Side-chain changes in a minibinder for glutamyl-tRNA amidotransferase

The target is a glutamyl-tRNA amidotransferase from an unclassified Chloroflexota bacterium, possibly just one domain of it. Its site is mostly helical and mixes nonpolar patches with charged side chains, many of them arginine or lysine.

Target sequence: MSLQDRVQTDIAAAMRAGDGLRRDVLRMVSSAAYNVEKRQGRPLTDDEYLAVLSREVKTRRESVEAFRAGGREDLVAKEETEIAIIGEYLPAALSEDEIAALVREGIAATGASSARDMGKVMGWLAPRTRGRADGKRLSELVVQALASADLAAHDVGTH

The starting binder, with 85 residues and three helices: SEEKLVILGSILFELAEVAEEVEEYELEKLKSEVDALLELMDKIVEELEESDDDDEEADEKFERNVAKLRKGIEKLEKAIEEELQ

Backbone model:
Amino acid sequence: MSLQDRVQTDIAAAMRAGDGLRRDVLRMVSSAAYNVEKRQGRPLTDDEYLAVLSREVKTRRESVEAFRAGGREDLVAKEETEIAIIGEYLPAALSEDEIAALVREGIAATGASSARDMGKVMGWLAPRTRGRADGKRLSELVVQALASADLAAHDVGTH
Amino acid sequence: SEEKLVILGSILFELAEVAEEVEEYELEKLKSEVDALLELMDKIVEELEESDDDDEEADEKFERNVAKLRKGIEKLEKAIEEELQ
């Protein structure tokens, strides 16, 4: 069963259950996917469908930030519920250990050593995390890792 | 400062995701807007590296430039949604 088929099946299930919010969220996702499919002129692969879902989550996270800054916790709660619904169709979020490993790999792969190199590291991370990691958390770990570069140089002296 | 670098890194990640979408969906008319935001980011990083932590004028400029950058990304994300609708 494709991801698209699963979403369509779950729209029907949400209608039968009277779950209007879930139905409406999944219909918005399905509509966004259809528009991409129409532009490409071919059916979406599961990976392309996941990219649509990831963008829908990202848009809602930006709304959460705006509503929270405006003191609208009622709207924050609604957006977070929608994120959770869409998240049921995404791969599991990366664990802290997985995020740390990816940050270390990205720094090594790009040769990053300073703040000027942060763009290279973030550009490496974006396609490899696709909606499975928080950008602020990734930034925190990258900044911490670059600040710790001097520790690696000092460790050389113990062997 | 380290807090400012975390803010810039988070924005760089958002911009990298947007740039990937623009390339993946072949949204040629938005590429110049991505490039303009990347240039603004580079300027902010240079200014941050040149400033001291207790430079109030630099702090205010940083906040203005970050707000400008976030607004530019928001407009670009809206433009992507309109192209994909």

All structures and binding outcomes here come from computed models of the complex, not from measurements. Each design alters the best binder so far, called the incumbent.

In the binder's first helix, E2 rests against target V143, while V6 contacts target E140 and V143 and has a backbone hydrogen bond with S139. Is a design with E2Y and V6D predicted to bind worse than the starting binder?

Yes, far worse. Y2 reaches target A147, but D6 only grazes the valine's partners. Putting a carboxylate beside the target's nonpolar V143 and acidic E140 is a likely cost, though neither change is tested alone.

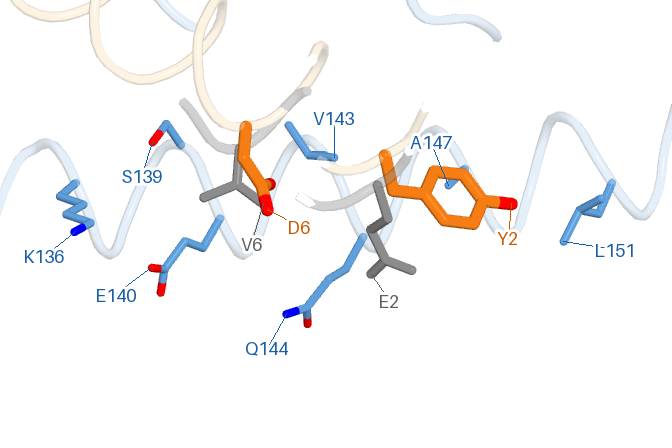
V6D and E2Y near target S139, E140, V143 and A147, with old side chains gray, new ones orange and target residues blue. Each close-up shows one of several predicted models, with close polar atoms joined by dashes; the text goes by what most predictions agree on, which may be fewer bonds.

Binder E17 skims target K58 and A126, E83 has a backbone hydrogen bond with target R39, and Q85 brushes target N35. Is it true that E17D, E83W and Q85H together weaken predicted binding?

Yes, they do. D17 forms a salt bridge with target R130, W83 lies against target V36 and R39, and H85 makes only glancing contact. Binder F13 loses target L125, but the contacts offer no clear explanation.

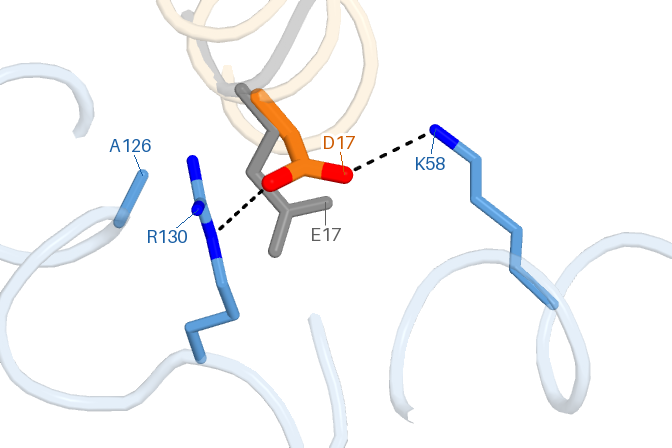
E17D with target K58, A126 and R130.

Along the first helix, S10 has a backbone hydrogen bond with target S139, F13 sits among target M122, L125, A126, G135 and L138, and E17 is scarcely engaged. Do S10E, F13Y and E17L give the target a stronger predicted partner?

Yes, and this design becomes the incumbent. E10 adds contact with target K136, Y13 keeps most of the ring's contacts while hydrogen bonding to target T129, and L17 meets target A126 and R130. Added packing and a well-placed hydroxyl may both contribute.

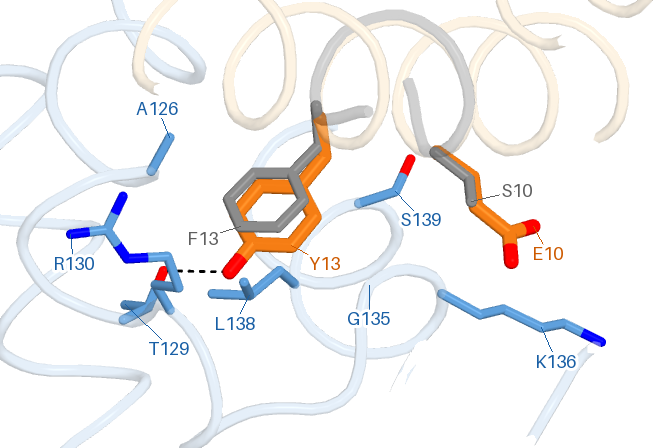
F13Y and S10E with target A126, T129, K136 and S139.

Binder E2 now only grazes target V143 and Q144. E77, in the third helix, forms a salt bridge with target K58 but lies near the acidic E62. Do E2F and E77Y make this a weaker binder in the model?

No, predicted binding is about the same, and the incumbent stays. F2 settles against target V143 and Q144, and Y77 against K58. Tyrosine removes both an attraction and a repulsion, which may cancel.

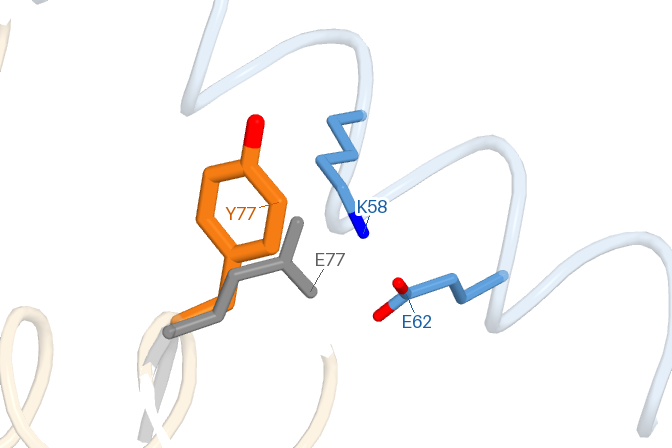
E77Y with target K58 and E62.

Binder Y13 occupies the patch around target M122 and T129, loop residue L27 brushes target R39, and L84 leans on target R55. Would Y13D, L27K and L84N be expected to give a better binder?

No, a far worse one. The model cannot place this binder reliably, so there are no new contacts to interpret. Replacing a ring with a short, charged group in a largely nonpolar patch is a plausible cause, though the other changes may share the blame.

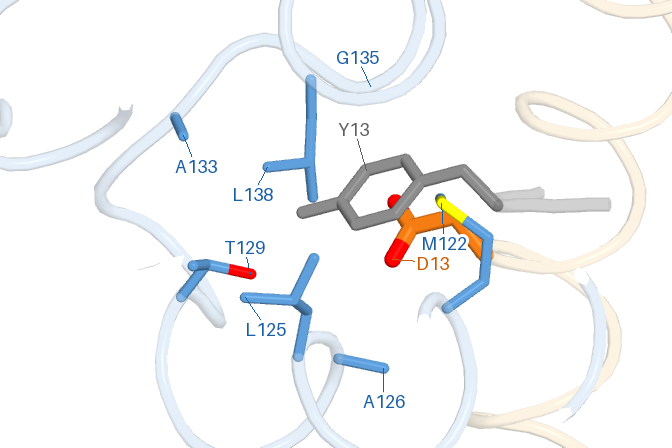
Y13D with target M122, A126, T129 and L138.

Binder E20 touches target P127, and E77 pairs with target K58. Is the design with E20L and E77Y predicted to bind worse than the incumbent?

No, it is about equivalent, and neither change is kept. L20 adds contact with target R130, while Y77 touches K58 without a salt bridge. Neither glutamate seems essential.

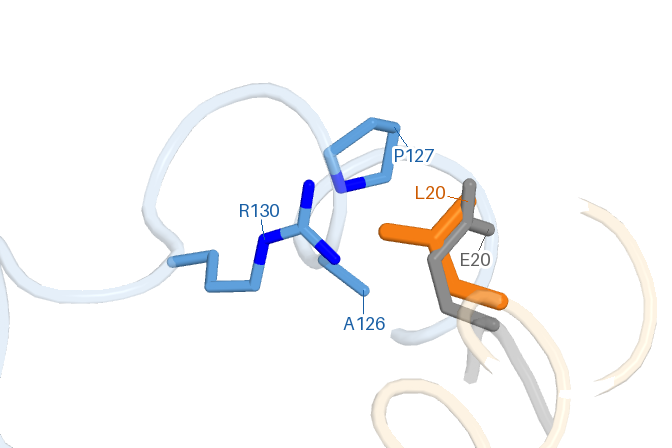
E20L with target A126, P127 and R130.

In the first helix, G9 lies just within reach of target M118, M122 and S139, while loop residue L27 skims target R39. Would a colleague be justified in expecting poorer binding from G9M and L27Y?

Yes, predicted binding is far poorer. M9 contacts the glycine's neighbors plus target V142 and V143, and Y27 meets R39, but binder V6 loses its bond to target S139. Despite the added contacts, methionine may crowd a place where glycine lets the helix sit close.

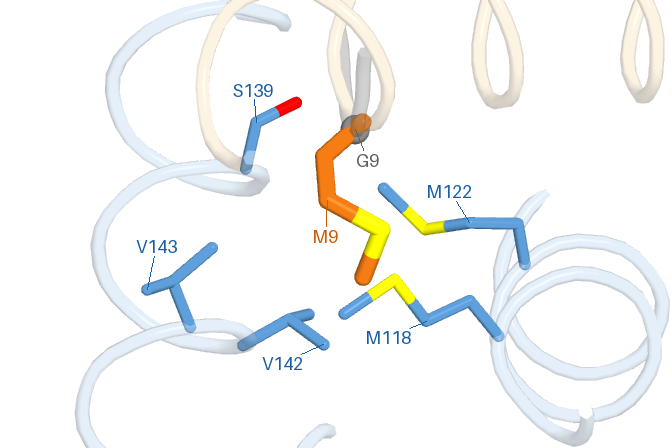
G9M with target M118, M122, S139, V142 and V143.

In the third helix, E77 and E83 form salt bridges with target K58 and R39, respectively. Do E77R and E83S offer the target a stronger partner in the model?

No, a comparable one, so the incumbent stands. R77 lies against the like-charged target K58, and S83 has a backbone hydrogen bond with R39. The original bridges may contribute little, as is common for charges exposed to water.

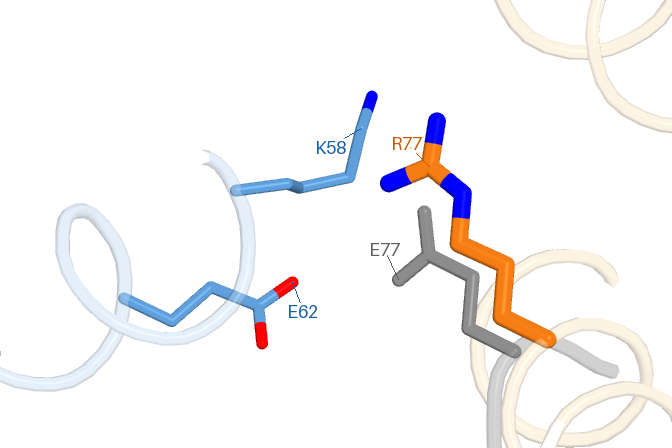
E77R with target K58 and E62.

Binder E10 contacts target K136 and S139, E20 touches target P127, and V45 in the second helix rests on target A115 and R116. Do E10T, E20V and V45E weaken predicted binding?

No, it is essentially unchanged, and none is carried forward. T10 and V20 preserve the old contacts, which may explain the tolerance. E45 trades its packing for a hydrogen bond to the backbone of target G119.

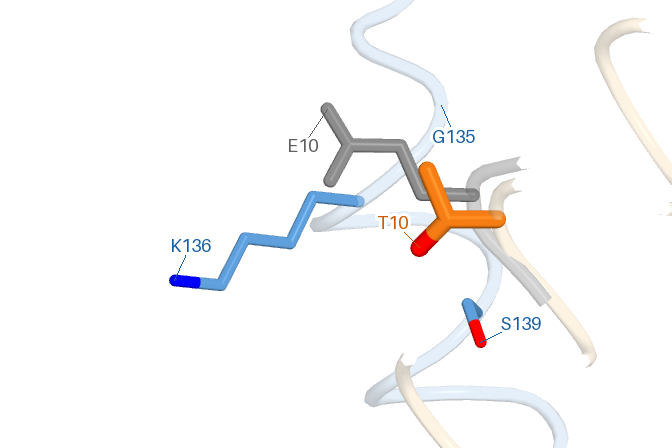
E10T with target G135, K136 and S139.

At the end of the first helix, Y25 touches target V36, while E81 in the third has no lasting partner. Would choosing Y25F and E81N give a better predicted binder?

Yes, and it becomes the incumbent. F25 nestles against target V36, A51 and V52, N81 hydrogen bonds to target R55, and binder E26 gains a salt bridge with target R42. The nonpolar patch plausibly prefers a ring without a hydroxyl, although the asparagine could matter as much.

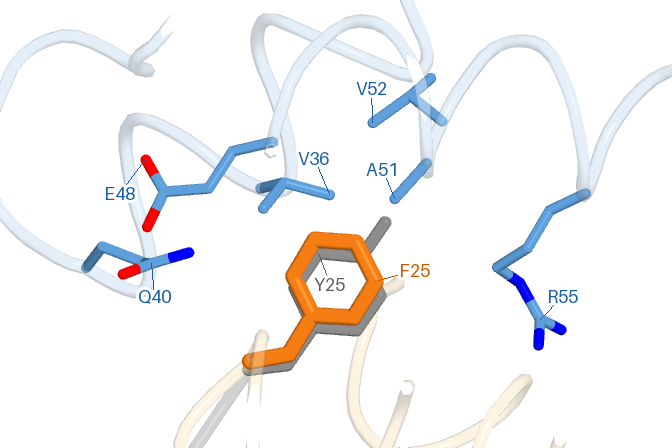
Y25F with target V36, A51, V52 and R55.

In the first helix, L12 covers target M118, G119 and M122, and L17 contacts target A126 and R130. Is a design with L12N and L17F worse than the incumbent in the model?

Yes, it is worse. Of the leucine's target partners, N12 keeps only M122, while F17 retains A126 and R130. Either reduced packing or the bulkier ring could be responsible, and this design cannot separate them.

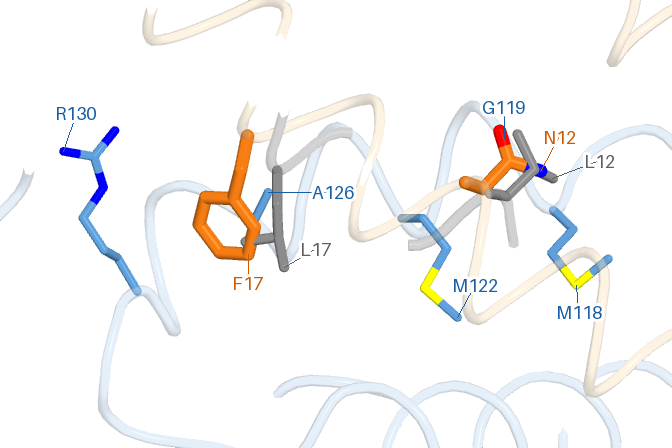
L12N and L17F with target M118, M122, A126 and R130.

The incumbent still has L12 against target M118, G119 and M122, and E77 near target K58 and E62. Is it fair to expect poorer binding from L12N with E77N?

No, predicted binding is stronger, making this the incumbent. N12 contacts target M118 and M122. N77 hydrogen bonds to target R55 and K58, probably keeping useful polar contact without repelling E62. Since L12N appears in both a loss and a gain, its companions may decide the result, which casts suspicion on L17F.

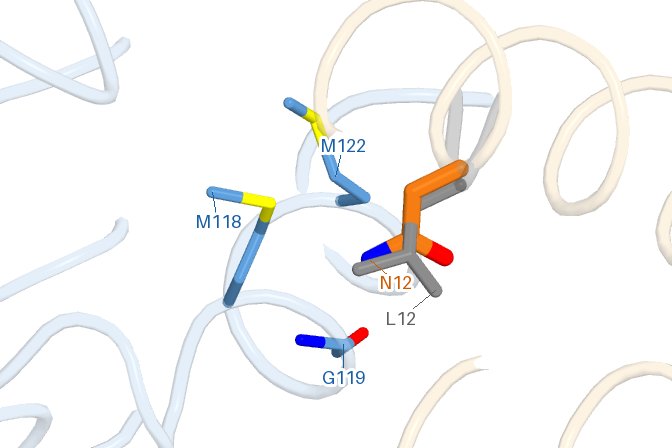
L12N with target M118, G119 and M122.

Binder loop residue E26 has a salt bridge with target R42, and binder D42 grazes target G119. Do E26T and D42V make the binder weaker in the model?

No, it fares about the same, and the incumbent remains. T26 touches target R39, and binder V42 finds no steady partner. Gains elsewhere, including a bridge from binder E49 to target R116, may offset the lost one.

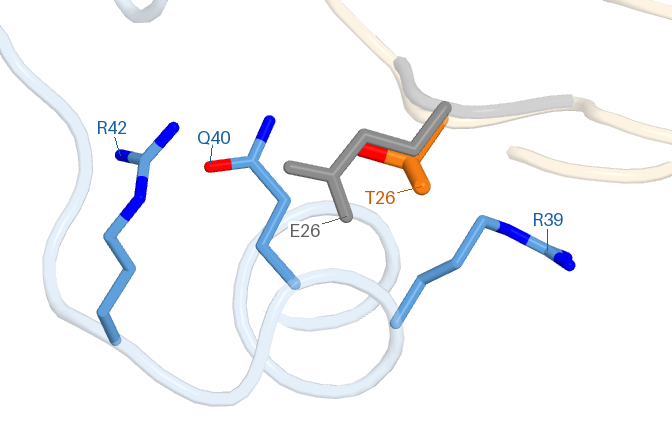
E26T with target R39, Q40 and R42.

Binder E20 rests on target P127, and E49 in the second helix on target A115. Do E20L and E49A give the target a stronger predicted partner?

No, a roughly equivalent one, which is not adopted. L20 spreads across target A126, P127 and R130, while A49 hardly reaches A115. Again, extra contact from binder position 20 brings no evident benefit.

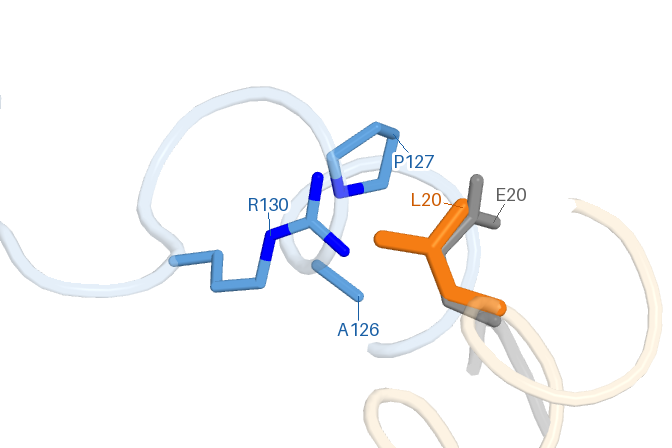
E20L beside target A126, P127 and R130.

Binder E10 contacts target G135, K136 and S139, A16 touches target M122, and E83 pairs with target R39. Would E10R, A16V and E83F be expected to improve on the incumbent?

No, the predicted binder is far worse. R10 puts positive charge beside target K136 and loses the S139 bond, V16 shifts to target G123 and A126, and F83 lies on target V36 and R39. Binder N12 also loses both methionine contacts, and Y13 its bond to the backbone of target T129. Repulsion and crowding may together unseat the first helix.

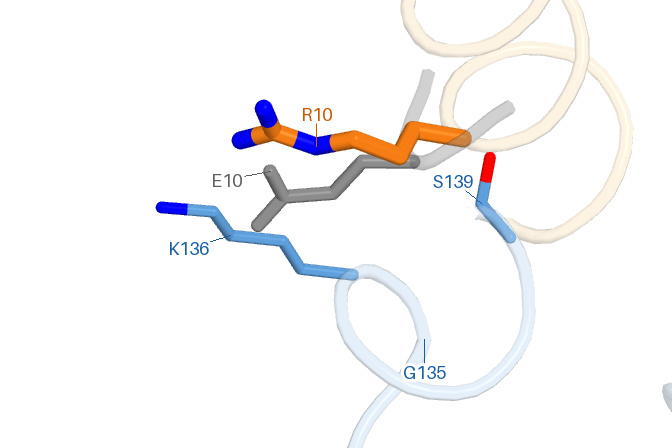
E10R with target G135, K136 and S139.

The best design overall carries S10E, L12N, F13Y, E17L, Y25F, E77N and E81N. It is predicted to bind far better than the start, with a confidently modelled interface.

Final sequence: SEEKLVILGEINYELALVAEEVEEFELEKLKSEVDALLELMDKIVEELEESDDDDEEADEKFERNVAKLRKGIEKLNKAINEELQ

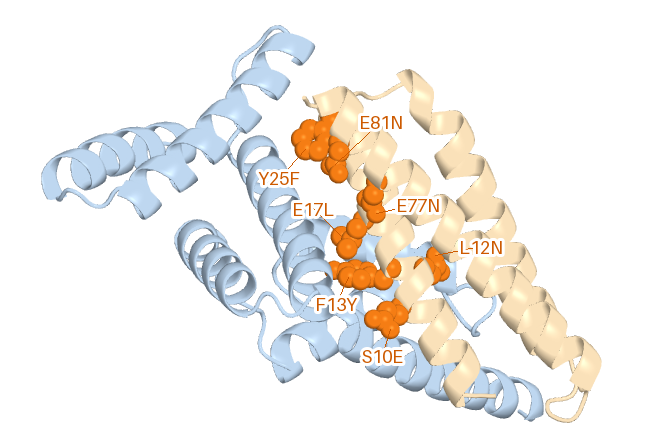
The final complex, with the target pale blue, the binder pale orange and side chains that differ from the start as orange spheres.

Because the changes come in groups, preferences at single positions are inferences. The predictions favor a closely seated first helix carrying most of the interface: nonpolar L5 and V6 near target V143, tyrosine at 13 reaching target M122 and T129, leucine at 17 against target A126 and R130, and phenylalanine at 25 on target V36, A51 and V52. Binder position 10 accepts glutamate or threonine, 12 accepts asparagine, and 20 is permissive. In the third helix, the predictions favor neutral hydrogen-bonding side chains at 77 and 81, facing target R55 and K58. They argue against aspartate at binder positions 6 and 13, positive charge at 10, and extra bulk at 9, 16 and perhaps 17.